User: What surface does this nanobody cover on its target, a ribosome hibernation promoting factor from unclassified Candidatus Omnitrophota?
Target: MQNVRKEVELNLTITGRHFDVTSALKNYVEEKLGKLQRYASDIISIHVILEMEKHTAVAEINLAMKRYHINVKERSEDMYAAIDKAFDVVKNQLLRHEQKIKSHRVKKEEEIGG
Starting nanobody: QVQLQQSGGGLVQAGGSLRLSCAASGRTSRVFIVGWFRQAPGKEREFVGGIVLIGNRTTYADSVRGRFTISRDDAKATVYLQMNSLKPEDTAVYYCATNLGIRLSFRESEMDIWGQGTQVTVSS

Predicted starting complex, target first:
């Protein structure tokens, strides 16, 4: 009898608010989620919420890291475009966060090595 | 899509170390987990350990905890299994595997994509 290990807990969700997420949209969002791992390795949770407000598509992303949070809400007439905008903003915020960490480390090393 | 290419393995003395590699190619953004499994002669394939790539969360079977470590190199789309303090009972064919999508399960029956397998032999 093998030891059954508890599944790793990770809060990664794709939700439609008053909106049925098609398999095509789910796959599209999943592809975008997979590409985010290049920009941050310490992600604790990501919640993607898709909604239609009358004729406006809304894509919301809530991303948590140990000491950093990103909350983005983007709108477009097209849901795929709203998703693209939301993930681009998240990506840019992750890149900006990483640049600040690198800049702080370089300054600290110069001061110490000085 | 997604292919898993394994490397590493071989013959090593008890107490020795080996590092196995599992390199993903194709649509690597579809890879959210990598599980390691092994099958000794005449035995059922068993789970060894796994990693959830988003968040770098690892889990291990009790038989290898503290001796084996899973790590990754995102630039190479590669996951490693570092095996230390090897014992003859670790002798097996080792496989890496993944599933498609955000299904975060290491159950063998839910794995869609398997590496080709790598022999590890530990002599006493």
């Amino acid at each position: 009898m093998q030891n059954v290990r508890k599944e790793v807990e990770l809060n990664l969700t794709i939700t439609g608010r008053h909106f049925d997420v098609t398999s095509a949209l789910k796959n599209y969002v999943e592809e975008k989620l997979g590409k985010l791992q290049r920009y941050a390795s310490d992600i604790i949770s990501i919640h993607v919420i898709l909604e239609m407000e009358k004729h406006t598509a809304v894509a919301e992303i809530n991303l948590a890291m140990k000491r950093y949070h990103i909350n983005v809400k983007e709108r477009s007439e097209d849901m795929y475009a709203a998703i693209d905008k939301a993930f681009d903003v998240v990506k840019n915020q992750l890149l900006r966060h990483e640049q600040k960490i690198k800049s702080h480390r370089v300054k600290k090393e110069e001061e110490i090595g000085g | 899509q997604v292919q898993l290419q394994q490397s590493g393995g071989g013959l090593v003395q008890a107490g020795g170390s080996l590092r196995l590699s599992c390199a993903a190619s194709g649509r690597t953004s579809r890879v959210f987990i990598v599980g390691w499994f092994r099958q000794a002669p005449g035995k059922e394939r068993e789970f060894v350990g796994g990693i959830v790539l988003i968040g770098n969360r690892t889990t291990y079977a009790d038989s290898v905890r503290g001796r084996f470590t899973i790590s990754r190199d995102d630039a190479k789309a590669t996951v490693y299994l570092q095996m230390n303090s090897l014992k003859p009972e670790d002798t097996a064919v080792y496989y890496c595997a993944t599933n498609l999508g955000i299904r975060l399960s290491f159950r063998e029956s839910e794995m869609d994509i398997w590496g080709q397998g790598t022999q590890v032999t530990v002599s006493s």

Expert: It covers an N-terminal loop running into a strand (V8 to I14), a helix (around E30 to Q37) and the loop beyond (around I43). Both chains are numbered sequentially, without an antibody scheme. The structures are modeled, so every binding effect is a prediction.

User: Is a nanobody with G55I and S105G predicted to bind more strongly?

Expert: No, far more weakly. In the starting design, our reference, CDR2's G55 grazes target S41 and I43, while CDR3's S105 has no lasting contact. The variant has no reliable pose, and either mutation could be responsible.

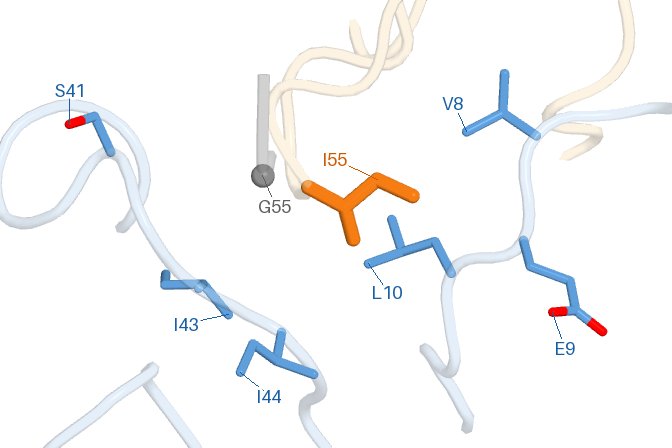
G55I overlaid on the earlier pose, with the old side chain gray, the new one orange and target residues, including S41 and I43, blue. These views use one predicted model apiece and draw its polar contacts as dashes; the discussion ignores those that don't recur across predictions.

User: Is predicted binding diminished with I54L and G55N in CDR2?

Expert: No, it is greatly enhanced, and this design becomes the reference. L54 keeps isoleucine's contacts with target L10, Q37 and I43, adds L12 and L36, and forms backbone hydrogen bonds with D42 and I43. N55 hydrogen-bonds to the target backbone at E9 and I43, and binder R57 gains a salt bridge to E9. Leucine may fit the hydrophobic patch better while asparagine secures its rim, but their contributions cannot be separated.

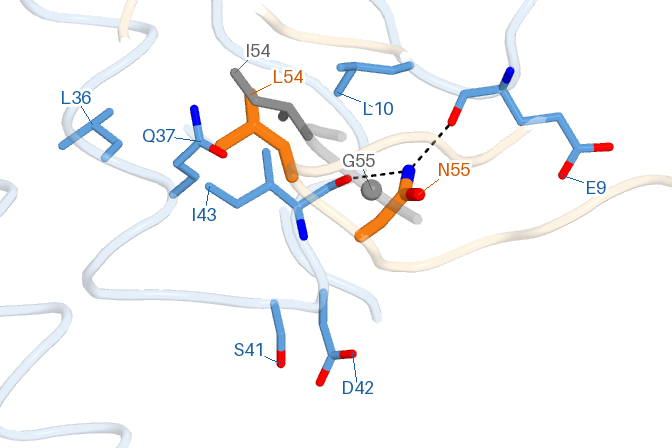
I54L and G55N with target E9, L10, L36, Q37, D42 and I43.

User: Suppose someone swaps in R27V and T59M. Would that be an upgrade?

Expert: No, a predicted downgrade. In CDR1, valine still touches target E31 but cannot form arginine's salt bridge, and binder S29 loses its hydrogen bond to E31 too. M59 in CDR2 gains contact with target V4 and V8, which may not repay those polar losses.

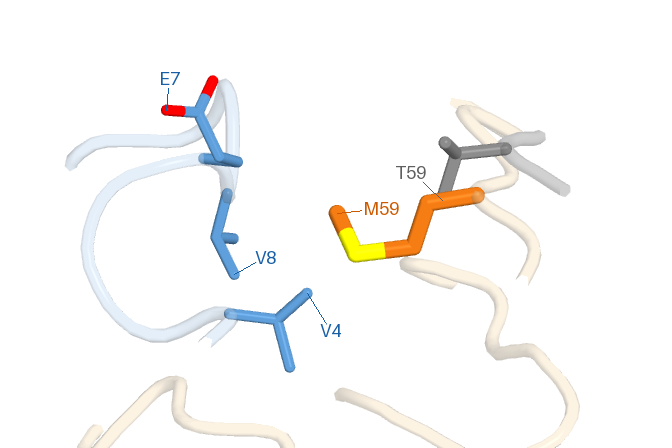
T59M with target V4, E7 and V8.

User: Does I102Y in CDR3 strengthen predicted binding?

Expert: No, it weakens it sharply. I102 lies against target L12, T13, I14 and E30, between strand and helix. Tyrosine leaves the strand for K26 and E30, and binder L54 loses target L12. The ring probably fits this groove poorly.

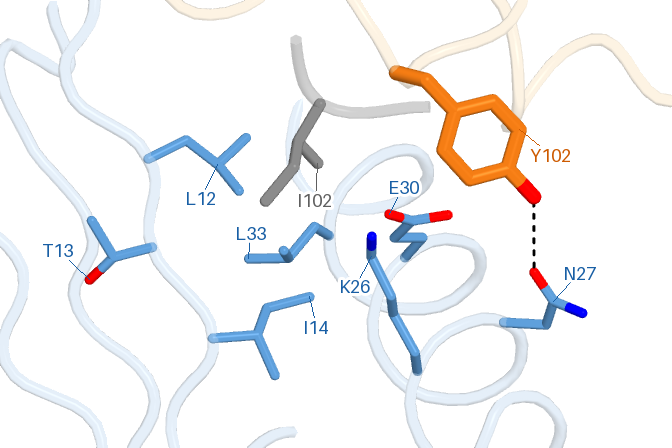
I102Y with target L12, T13, I14, K26 and E30.

User: Does L104R diminish modeled binding?

Expert: Yes, greatly. L104 in CDR3 rests on target V8 and L10; arginine trades that packing for a backbone hydrogen bond to V8. Binder F106 gains one to K6, but F32 loses target L12 and L54 loses I43. A charged side chain seems ill suited to this nonpolar surface.

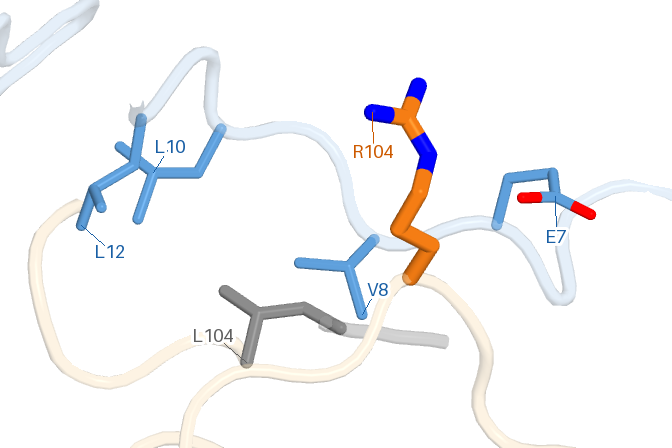
L104R with target V8, L10 and L12.

User: Would L54Q with L104V be an upgrade?

Expert: No, a large predicted downgrade, with no dependable pose. Both binder leucines cover target L10 in the reference. Glutamine adds polarity and valine shortens the reach, so either could spoil that packing.

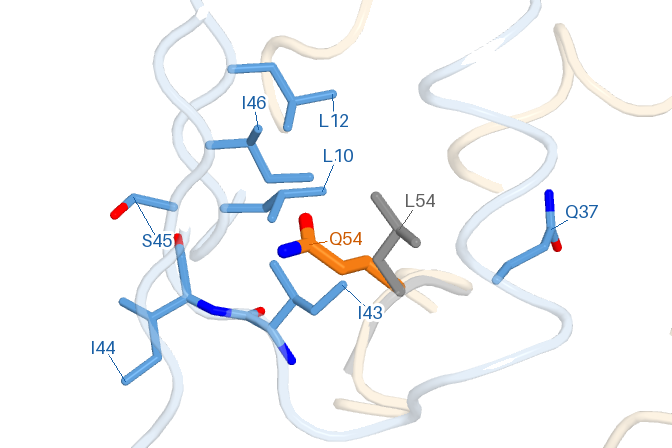
L54Q overlaid on the earlier pose, with target L10, L12, Q37 and I43.

User: Is a design with V31G and F32T in CDR1 expected to bind more strongly?

Expert: No, much more weakly, and its placement is uncertain. In the reference, binder V31's backbone hydrogen-bonds to target Q37, and F32 covers target L12, L33 and G34. Glycine may loosen the loop, and threonine offers far less nonpolar surface than the ring.

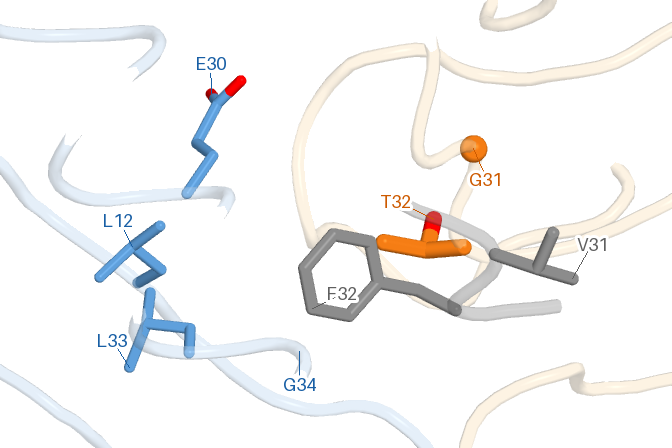
V31G and F32T with target L12, E30, L33 and G34.

User: Is predicted binding diminished by I102D?

Expert: Yes, severely, and no credible pose emerges. Aspartate would replace isoleucine with a negative charge beside the target's hydrophobic L12 and I14 and acidic E30, probably incurring both burial costs and repulsion.

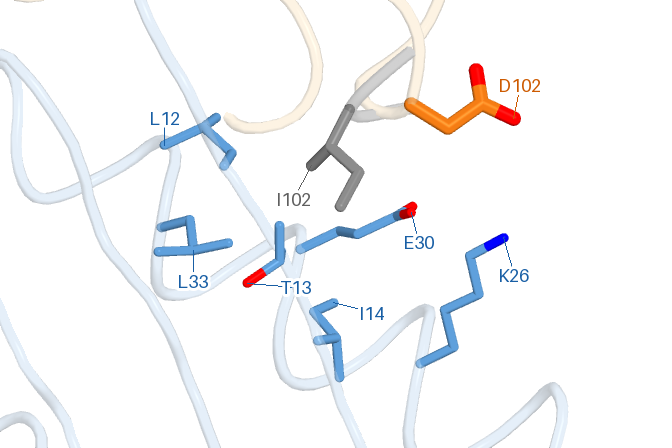
I102D overlaid on the earlier pose, with target L12, I14 and E30.

User: Suppose G101N goes into CDR3. Is that an upgrade?

Expert: No, a large predicted downgrade. Glycine skims target E30, while asparagine finds no stable partner. Binder N55 and R57 lose their bonds to target E9, and R30 its packing on E31. These scattered losses suggest that glycine permits a loop shape the wider interface needs.

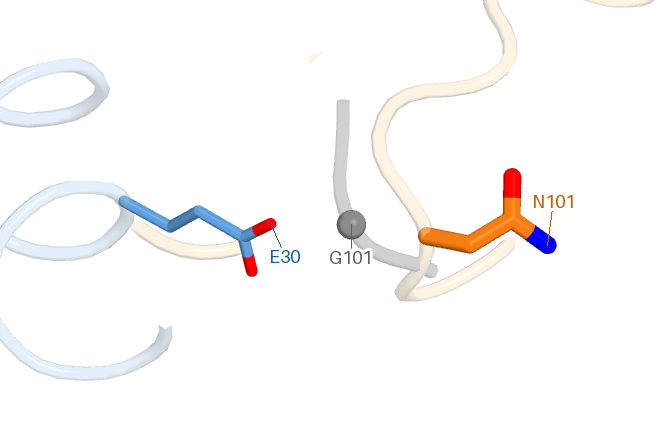
G101N beside target E30.

User: Is the F106G variant predicted to bind more strongly?

Expert: No, far more weakly, without a trustworthy pose. CDR3's F106 rests on target V8. Glycine removes that nonpolar cover and may also make the loop floppier.

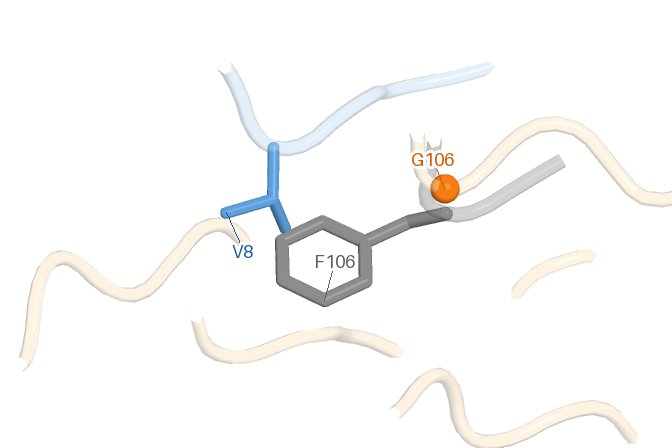
F106G beside target V8.

User: Does F32I reduce expected binding?

Expert: Yes, drastically, and the model cannot place the nanobody reliably. Isoleucine remains hydrophobic, so spanning target L12, L33 and G34 probably takes phenylalanine's size or flat shape as well.

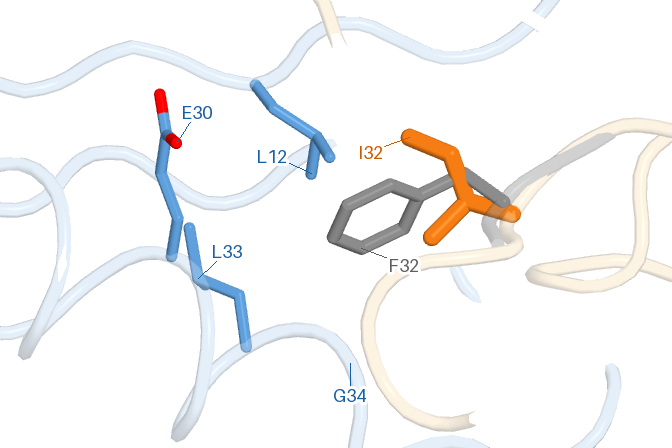
F32I overlaid on the earlier pose, with target L12, L33 and G34.

User: Would swapping in R57H in CDR2 be an upgrade?

Expert: Yes, a predicted upgrade, and this design is now the reference. Arginine's salt bridge to target E9 gives way to a hydrogen bond plus packing on E9, although binder V31 loses its backbone bond to Q37. The compact ring may fit more snugly against the glutamate.

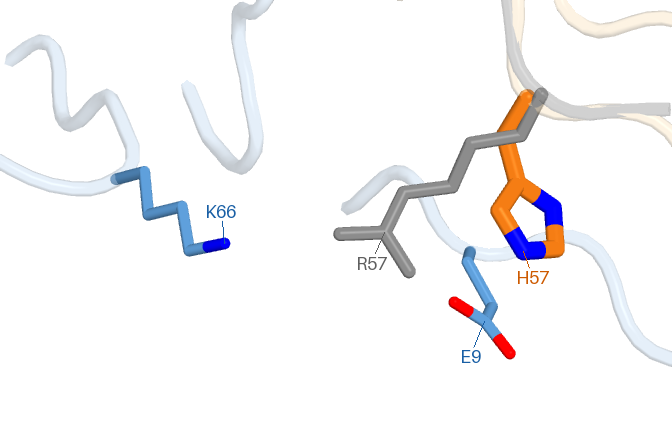
R57H with target E9 and K66.

User: Is R107D in CDR3 predicted to strengthen binding?

Expert: No, to weaken it. R107 has no persistent target contact, and aspartate only brushes target K6. Binder V31 and I102 gain backbone hydrogen bonds to target Q37 and E30, respectively, so the contacts do not explain the decline.

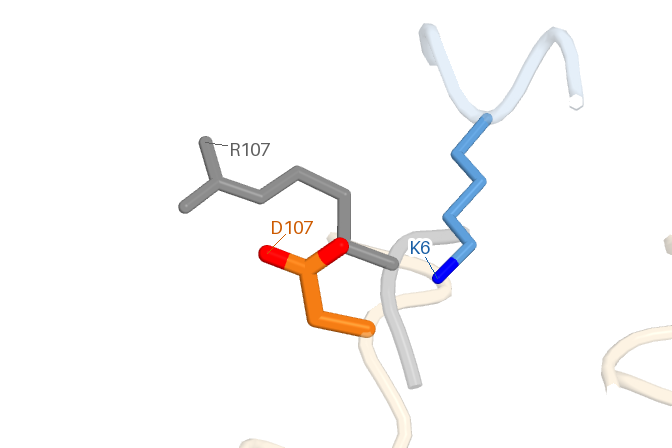
R107D beside target K6.

User: Is modeled binding diminished with H57K and R107D together?

Expert: Yes, diminished. Lysine replaces histidine's hydrogen bond and packing with a salt bridge to target E9, while D107 grazes target N3. Binder I102 gains a backbone bond to E30 and L104 reaches L12, but binder I33 loses target V8. Since R107D is unfavorable alone, lysine's own effect is unclear.

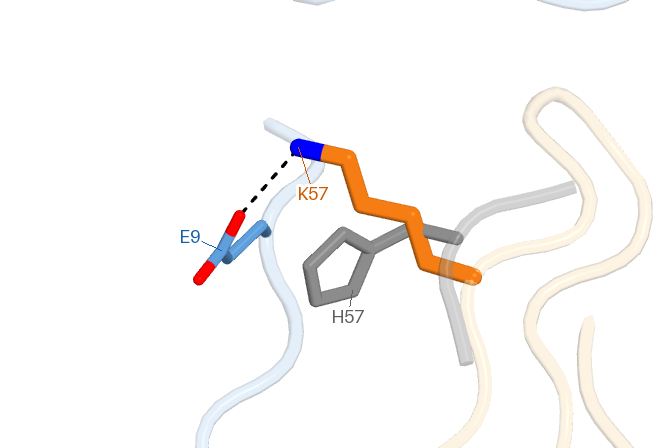
H57K beside target E9.

User: Suppose I102Y goes into the reference that carries H57. Would that be an upgrade?

Expert: No, a steep predicted downgrade. Here tyrosine keeps target L12, I14 and E30, exchanging T13 for K26, and binder V31 regains its bond to Q37. But binder L54 again loses target L12, suggesting that the ring disturbs the neighboring packing.

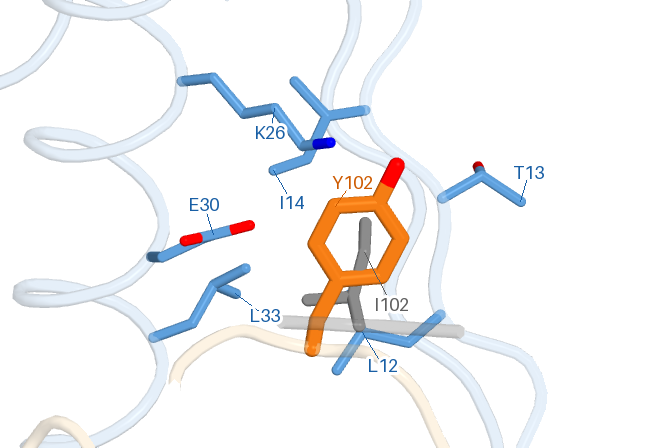
I102Y with target L12, T13, I14, K26 and E30.

User: Is a design with L104Y and F106M expected to bind more strongly?

Expert: No, far more weakly, with no convincing pose. Reference L104 covers target V8 and L10, and F106 covers K6 and V8. Tyrosine adds bulk and methionine removes a ring; either might upset their shared fit around V8.

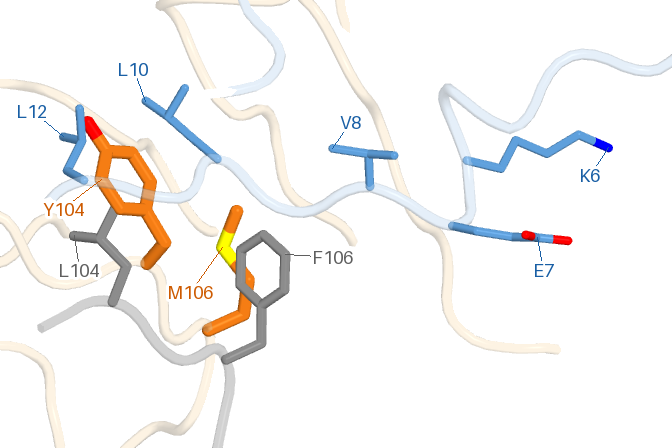
L104Y and F106M with target K6, V8 and L10.

User: Do G101H and F106L diminish predicted binding?

Expert: Yes, greatly. H101 lacks even glycine's light touch on target E30, and L106 keeps V8 but loses K6. Binder I33 and H57 also lose their packing on target V8 and E9, respectively. A changed loop shape, a smaller side chain at 106, or both could be responsible.

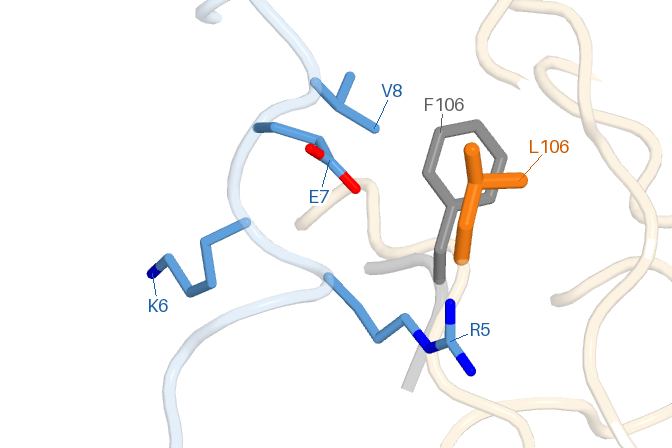
F106L with target K6 and V8.

User: Would S29T with V52M be an upgrade?

Expert: No, a large predicted downgrade. CDR1's T29 keeps serine's contacts with target E31 and G34 and adds K35, while CDR2's M52 still covers target V8 and L10. Binder L104 gains L12, but I33 loses V8 and L54 its backbone bond to D42. The larger side chains may displace their neighbors, though neither is tested alone.

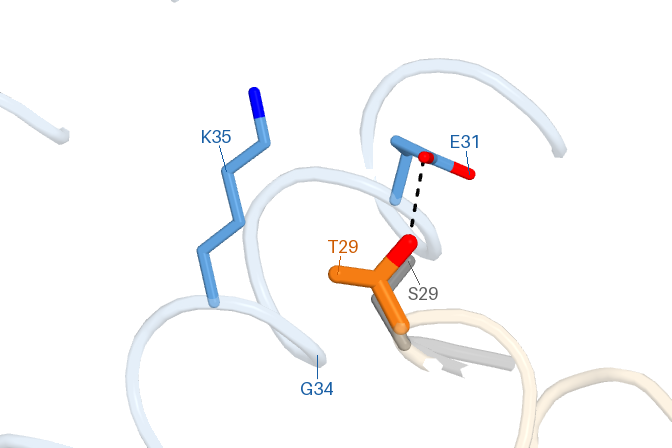
S29T with target E31, G34 and K35.

User: Is a design with L53N and I102W predicted to bind more strongly?

Expert: No, much more weakly. CDR2's N53 hydrogen-bonds to target Q37, which leucine only grazes. W102 keeps target L12 and E30 and reaches L33, but gives up T13 and I14. Binder L54 loses L12 and I43, and F106 loses K6. This resembles tyrosine's disruption at 102, though L53N may contribute.

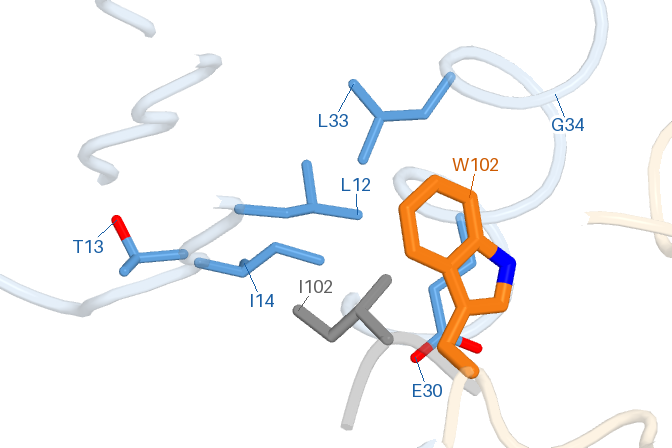
I102W with target L12, T13, I14, E30 and L33.

User: Which design comes out best, and what does this target want?

Expert: The best carries I54L, G55N and R57H, and is predicted to bind far better than the start, with a confidently modeled interface.
Final nanobody: QVQLQQSGGGLVQAGGSLRLSCAASGRTSRVFIVGWFRQAPGKEREFVGGIVLLNNHTTYADSVRGRFTISRDDAKATVYLQMNSLKPEDTAVYYCATNLGIRLSFRESEMDIWGQGTQVTVSS

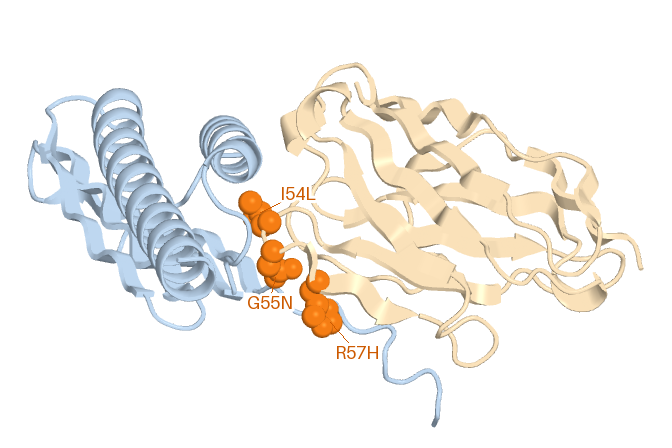
The final complex, with the target pale blue, the binder pale orange and the mutated side chains as orange spheres.

The predictions favor closely fitted hydrophobic side chains over target V8, L10, L12, I14, L33 and I43. On the binder, that means an aromatic ring at 32 and 106, leucine at 54 and 104, and a compact aliphatic residue at 102.

Around that core, they favor polar partners: binder N55 for the target backbone, H57 for E9, R27 and S29 for E31, and R30 for E30. The support for these varies, since only position 57 is changed in isolation.

They also favor keeping binder G101 and R107, and avoiding charge in the hydrophobic patch, large rings at 102, and smaller side chains at 32 or 106. A new hydrogen bond or salt bridge is no guarantee of better predicted binding, especially when the surrounding packing is lost.